# Changes to a minibinder against a Rap1a immunity protein domain-containing protein

The target is a Rap1a immunity protein domain-containing protein from Gammaproteobacteria.

Target sequence: MNYRGWMGILSIAVLSTGWLASGNLQAAANGSDGYSLEDFDLNTADDLLDVCSLESGHPEHNIAMAFCYGFFEGATHYDDALADSGRSSDIVCNPAGVTRTQAVAAFVQYMQTNPQYGVEPPIDAIFRALVAKWPCAE

Starting binder sequence: NFYNDPNALAAIFGGYALEALIEVDPDNARETAERFAELFIRAFRKAFGDDFDEERFLELMEEEYERIQ

This is the structural model for those sequences.
Amino acid sequence: MNYRGWMGILSIAVLSTGWLASGNLQAAANGSDGYSLEDFDLNTADDLLDVCSLESGHPEHNIAMAFCYGFFEGATHYDDALADSGRSSDIVCNPAGVTRTQAVAAFVQYMQTNPQYGVEPPIDAIFRALVAKWPCAE
Amino acid sequence: NFYNDPNALAAIFGGYALEALIEVDPDNARETAERFAELFIRAFRKAFGDDFDEERFLELMEEEYERIQ
């Protein structure tokens, strides 16, 4: 196993954090709840919302969307594994062909109309939005 | 409890995030994957401390990146 290439990433990454400290992207963080590096800690659903809704013109847009999509995929695959093992029931019944983009859009729209859930854990808010969009029939 | 195992969570999220990374910006996939790993490690170290095996995560990310290529 050769992981030394990735070990070097950590060293380079420490140096590259200087870009975020150079000041141009930090201006909004002092006065409003804009996108920031701290959103990647995912303490709340609002943090995830900031990541998942980052504008396409932002230099970090691609990494933010990748993080967002990966989190959604991980959460939904984990939930599917629990339902398949009999540990829980499926609570989201999306039709076939729902894309990552559609799932993220459902979350973003839900949070924009339900800001009271912004303080919740990100996983809880994801499933609130997905259940609201694609409820299972009983 | 595998629900609370940060290394199991990291393996699941890391694998799926790499697939998304390559899809979003294939021309810069390696650079973007490296930045993703930095942000992910930062977050998991804050949340889980020494319970998160950073070295193991980097091994898994390299393996998965090469598999997707």

Nothing here rests on measurement; all structures and binding effects are predicted.

Mutant 1. If D25N+E55L is applied to the binder, predicted binding stays about flat. The changes remove negative charges from a loop and from helix 3. Neither version can be placed reliably on the target, and the starting design remains the parent sequence.

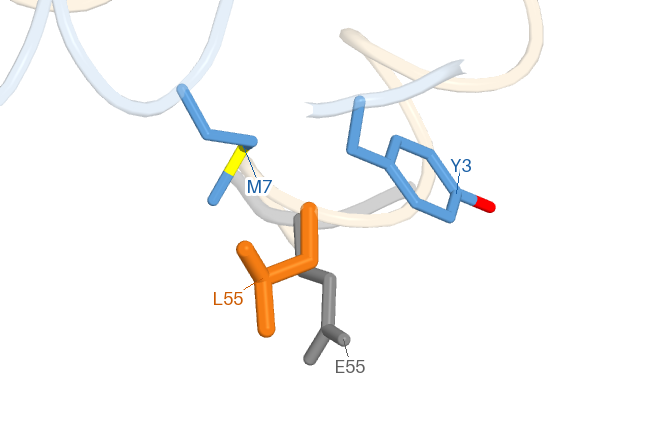
E55L near target Y3 and M7, with the old side chain gray, the new one orange and target residues blue. Each close-up shows one of several predicted models, with close polar atoms joined by dashes; the description keeps to bonds found in a majority of the models.

Mutant 2. Adding I41L+R42E should make binding weaker. In helix 2, one hydrophobic side chain replaces another and the neighboring charge is reversed. With no dependable binding mode before or after, contacts cannot explain the loss.

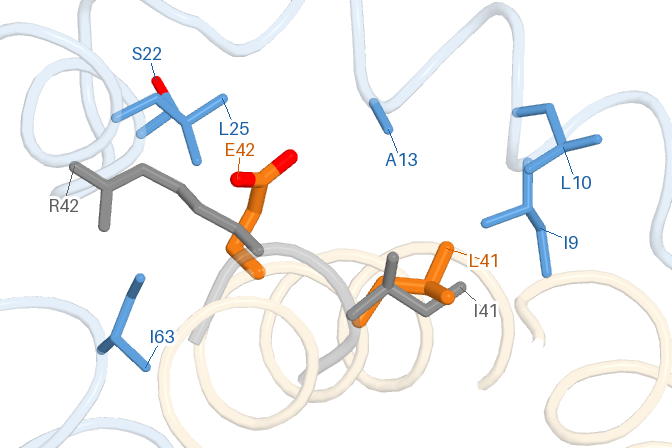
I41L+R42E near target I9, L10, A13, S22, L25 and I63, with the old binder laid onto the new pose.

Mutant 3. F40V+K46L against the parent sequence: the predicted advantage goes to the parent. Helix 2 gives up an aromatic ring and a positive charge, but the placement is still too uncertain to say which matters.

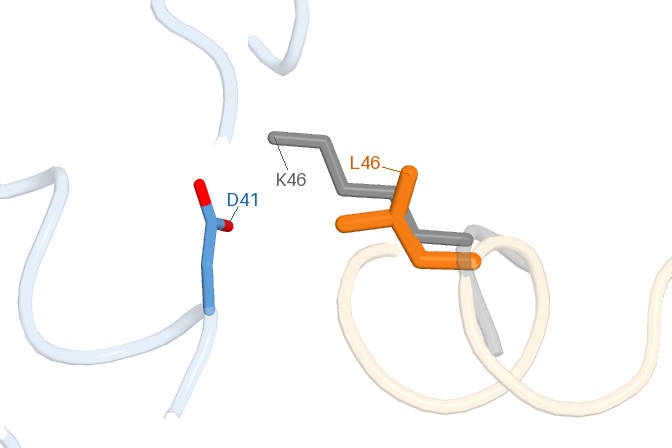
K46L beside target D41, with the old binder laid onto the new pose.

Mutant 4. The model output for R42F is impaired binding. An aromatic ring replaces the charged, hydrogen-bonding arginine in helix 2. This position appears to prefer arginine, though no reliable contacts show why.

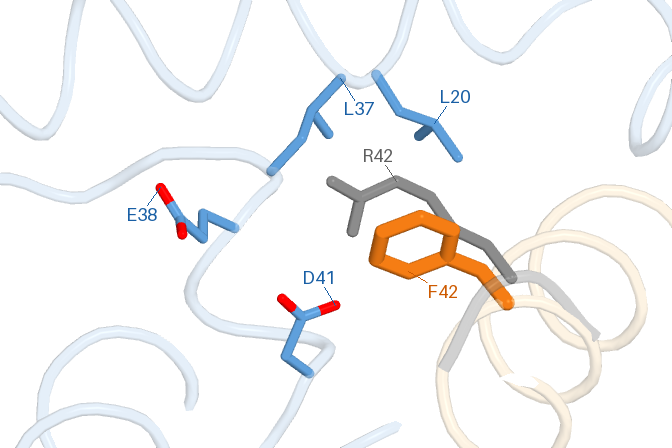
R42F with target L20, L37, E38 and D41.

Mutant 5. The A43L+E55I variant brings no clear gain or loss in predicted binding and is not kept. Extra hydrophobic bulk in helices 2 and 3 leaves the binder's position unresolved.

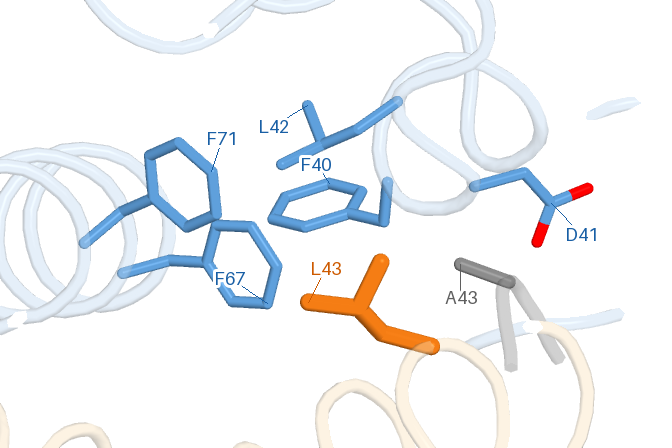
A43L among target F40, D41, L42, F67 and F71.

Mutant 6. Upon L39Q, the complex is predicted to form less readily. A polar amide replaces a hydrophobic side chain in helix 2. The leucine may be useful for packing, but neither model is firm enough to show it.

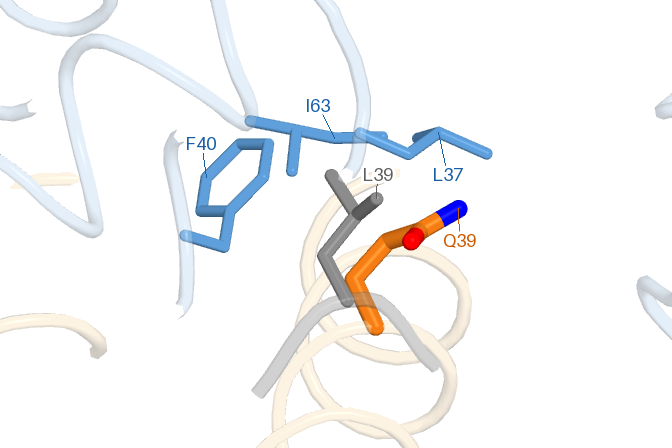
L39Q with target L37, F40 and I63.

Mutant 7. If Y3F is applied, computed binding stays roughly level. Removing this hydroxyl from the N-terminal loop does nothing to settle the binder's placement, and the parent sequence is unchanged.

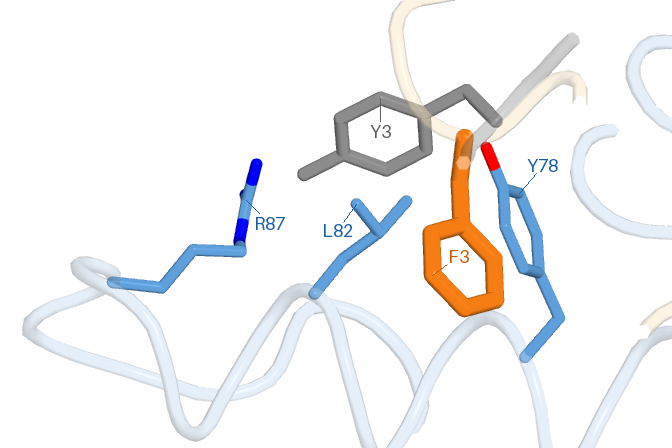
Y3F with target Y78, L82 and R87.

Mutant 8. Adding A17G should make binding much tighter. The binder now takes up a well-defined position, with G17 in helix 1 just grazing target A66 and G70. Glycine usually costs a helix some stability, so the likely benefit is room: without the alanine methyl, helix 1 can lie close against these small target residues. This mutant becomes the parent sequence.

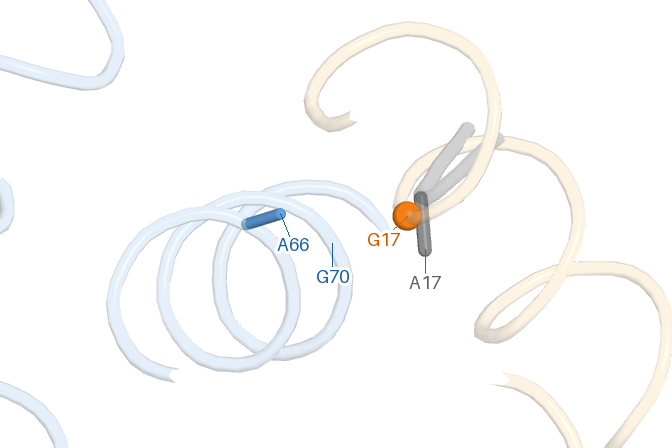
A17G facing target A66 and G70, with the old binder laid onto the new pose.

Mutant 9. R42I against the new parent sequence: the parent has a large predicted advantage. Binder R42 lies against target L37, F40 and D41, hydrogen-bonds to the L37 backbone and forms a salt bridge with D41. Isoleucine touches the same residues but makes neither polar bond, which probably explains the loss. The binder also moves, and new contacts from its R30 to target W6 and its T32 to target I63 do not compensate.

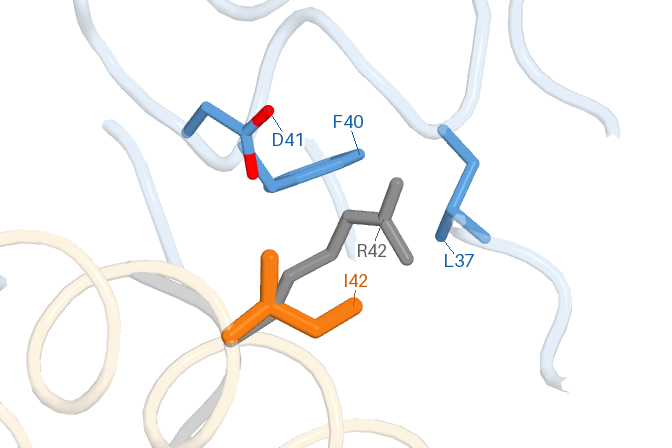
R42I with target L37, F40 and D41, the old binder laid onto the new pose.

Mutant 10. The model output for Y3F+Y16R is severely impaired binding. Binder Y3 has no consistent target contact in the parent, whereas Y16 in helix 1 covers target G70, E73, G74 and H77 and hydrogen-bonds to H77. The mutant can no longer be placed reliably. Loss of a flat ring over the target's glycines is a plausible cause, although the changes are not separated.

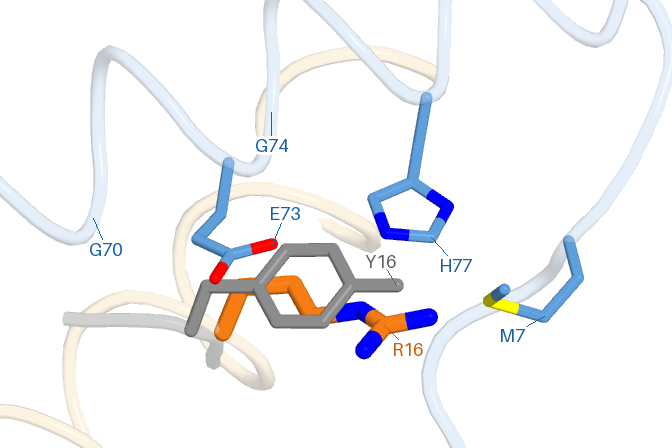
Y16R near target G70, E73, G74 and H77, with the variant laid onto the earlier design's pose.

Mutant 11. The L9I+I12M variant is a keeper, predicted to bind better. Neither helix 1 position engages the target consistently in the parent. Now I9 meets target Y78, and the longer, flexible M12 reaches G74 and Y78. The binder repositions, and its Y3 gains a backbone hydrogen bond to target Y78 and a contact with L82. Hydrophobic packing around Y78 seems to secure this end of the interface, with the credit belonging to the pair. Both changes join A17G in the parent sequence.

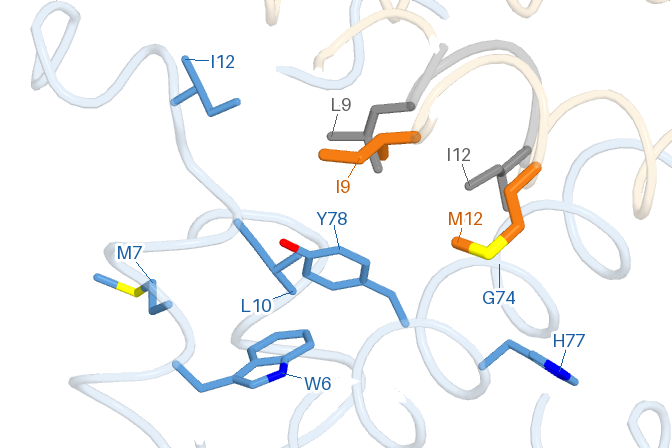
L9I+I12M with target residues including G74, H77 and Y78.

Mutant 12. Upon F13V, the complex is predicted to form far less readily. F13 in helix 1 rests against target F71, G74 and A75, while valine only skims G70, F71 and G74. The binder slips, losing its Y16 contact with target G70, its V24 contact with Y69 and its R35 salt bridge to E60, despite some new contacts elsewhere. The ring likely fills space beside the small G74 and A75 that valine cannot reach.

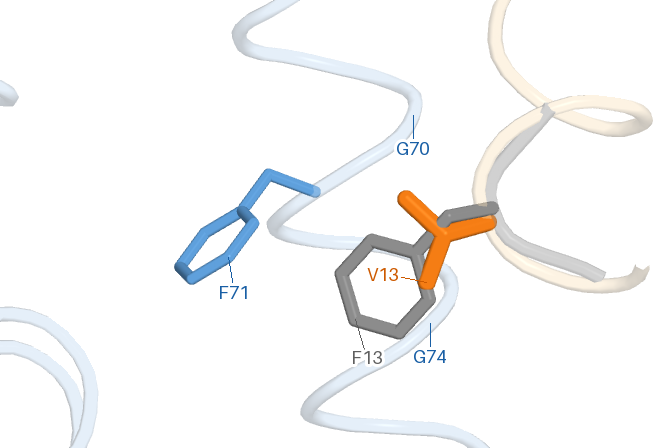
F13V with target G70, F71 and G74, the old binder laid onto the new pose.

Mutant 13. If M12R+L39A is applied, predicted binding drops sharply. Arginine does not keep methionine's contacts with target G74 and Y78. In helix 2, L39 sits against target F40, I63 and F67, and alanine lets go of I63. The binder shifts, its I9 leaves target Y78, and its Y3 loses both the Y78 hydrogen bond and the L82 contact. Hydrophobic packing suffers at both sites, so either change could be responsible.

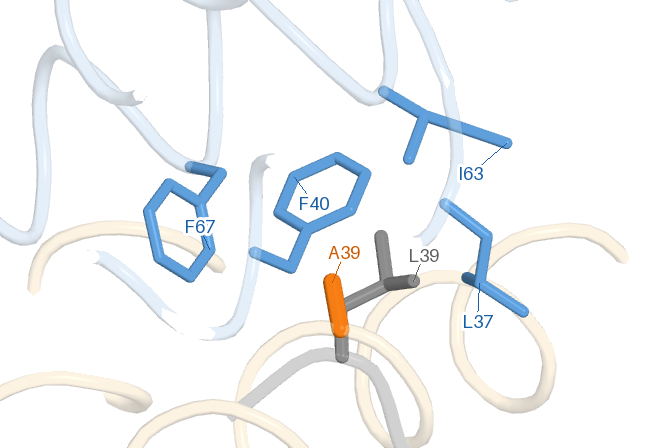
L39A with target L37, F40, I63 and F67.

Mutant 14. Adding L39G should make binding weaker. Glycine only brushes target F40 and F67, binder F36 loses target I63 and F67, and binder Y3 loses L82. Gains elsewhere, including a hydrogen bond from binder D25 to target N62, fall short. Together with L39Q, this suggests that the position needs a sizeable nonpolar side chain.

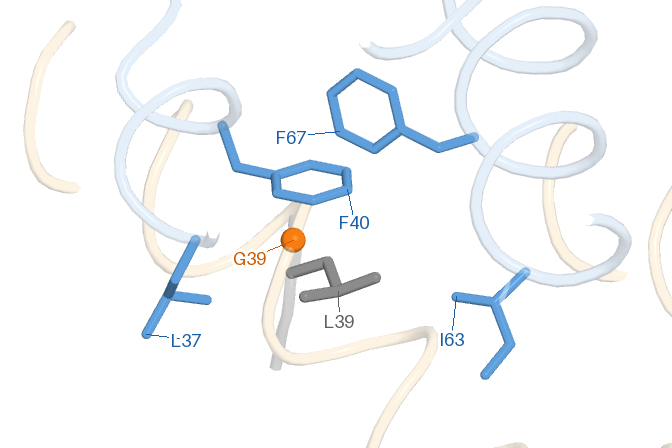
L39G with target L37, F40, I63 and F67.

Mutant 15. A20V+F36G against the parent sequence: predicted binding strongly favors the parent. In helix 1, valine extends alanine's contact with target A66 to Y69 and R100. In helix 2, F36 lies against target I63, A66 and F67, whereas glycine scarcely reaches I63. The binder moves, gaining contacts near the target's N terminus while its V24 and D25 leave target Y69 and N62. A cavity left by the ring, crowding by valine, or both could be at work.

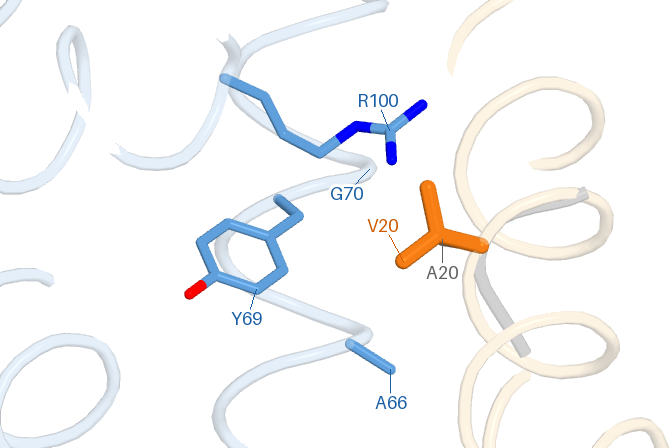
A20V with target A66, Y69, G70 and R100, the old binder laid onto the new pose.

Mutant 16. The model output for E19D+F40V is greatly impaired binding. D19 in helix 1 forms a salt bridge with target R100 that E19 lacks. Binder V40 still touches target F67, as the phenylalanine does, and binder A43 now touches it too. These local contacts do not explain the result. The visible damage is farther away, where binder Y3 loses its Y78 hydrogen bond and L82 contact, and I9 leaves Y78.

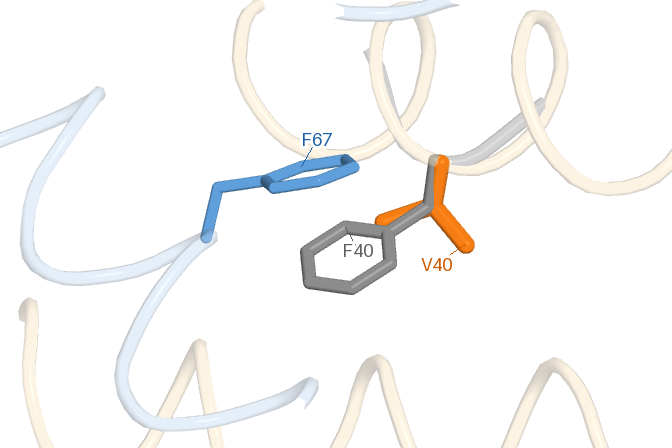
F40V beside target F67, with the old binder laid onto the new pose.

Mutant 17. The R42N variant is dropped, as it is predicted to bind far worse. The short, neutral asparagine makes only glancing contact with target D41, giving up the salt bridge and the hold on L37 and F40. The binder shifts, and its A43 loses a backbone hydrogen bond with target F40 and a contact with L42. Since phenylalanine and isoleucine also fare poorly here, the site probably needs arginine's combination of reach, charge and hydrogen bonding.

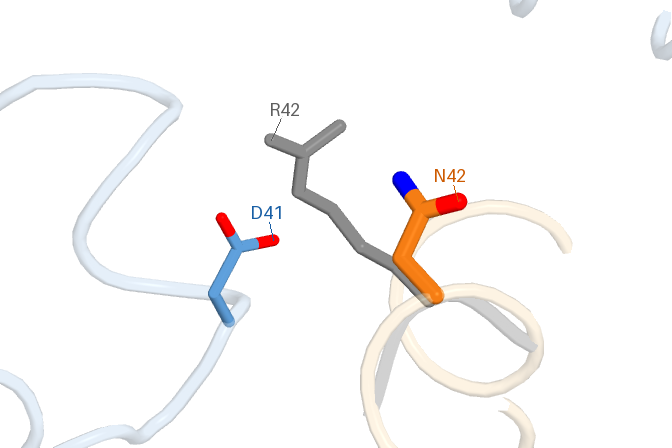
R42N beside target D41, with the old binder laid onto the new pose.

Mutant 18. Upon L21I+L39A, the modelled complex forms much less readily. I21 in helix 1 keeps leucine's contact with target A66, while A39 again loses I63. Binder F36 also leaves target I63, Y16 leaves G70, and R42 loses its hydrogen bond to the L37 backbone, though other contacts appear. The result fits a need for bulk at position 39, but the branched isoleucine may also contribute.

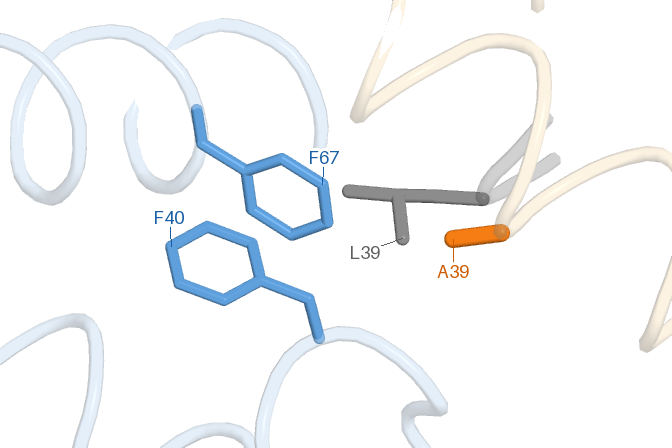
L39A with target F40 and F67, the old binder laid onto the new pose.

Mutant 19. If Y16S+R35I is applied, predicted binding falls steeply. Serine removes the ring that covers target G70, E73, G74 and H77, and isoleucine in helix 2 cannot form arginine's salt bridge with target E60. No trustworthy binding mode remains, and the loss cannot be assigned to one change.

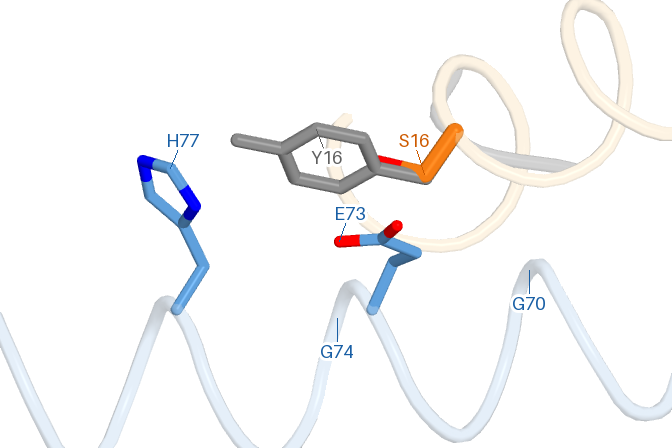
Y16S near target G70, E73, G74 and H77, with the variant laid onto the earlier design's pose.

The best design is mutant 11, which carries L9I+I12M+A17G. It has a confidently modelled interface and is predicted to bind far better than the starting design.

Final binder sequence: NFYNDPNAIAAMFGGYGLEALIEVDPDNARETAERFAELFIRAFRKAFGDDFDEERFLELMEEEYERIQ

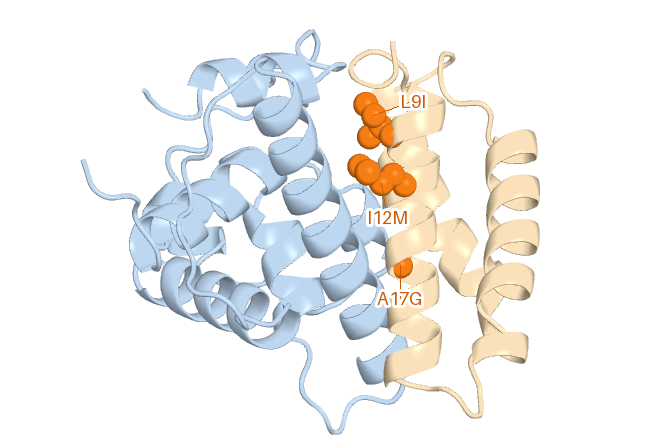
The whole final complex, with the target pale blue, the binder pale orange and the side chains that differ from the start as orange spheres.

The predictions favor a close fit between binder helix 1 and the target helix bearing A66, G70 and G74. That means glycine at binder position 17, flanked by large rings: F13 against target F71, G74 and A75, and Y16 reaching H77. Nonpolar I9 and M12 are favored as a pair around target Y78, which binder F2 and Y3 also contact. On helix 2, the models favor bulky hydrophobic residues, with L39 the best supported and F36 and F40 alongside it, over the patch formed by target F40, I63 and F67.

At the edge of that patch, the predictions favor arginine at binder position 42, bonded to target D41 and the L37 backbone. The final model also has salt bridges from binder R35 to target E60 and from E23 to R100, though neither is tested alone. The changes to avoid are restoring alanine at 17, shrinking F13, making L39 small or polar, and replacing R42. Replacing Y16 or F36, or putting a charge at 12, also looks unfavorable, on evidence from paired changes only.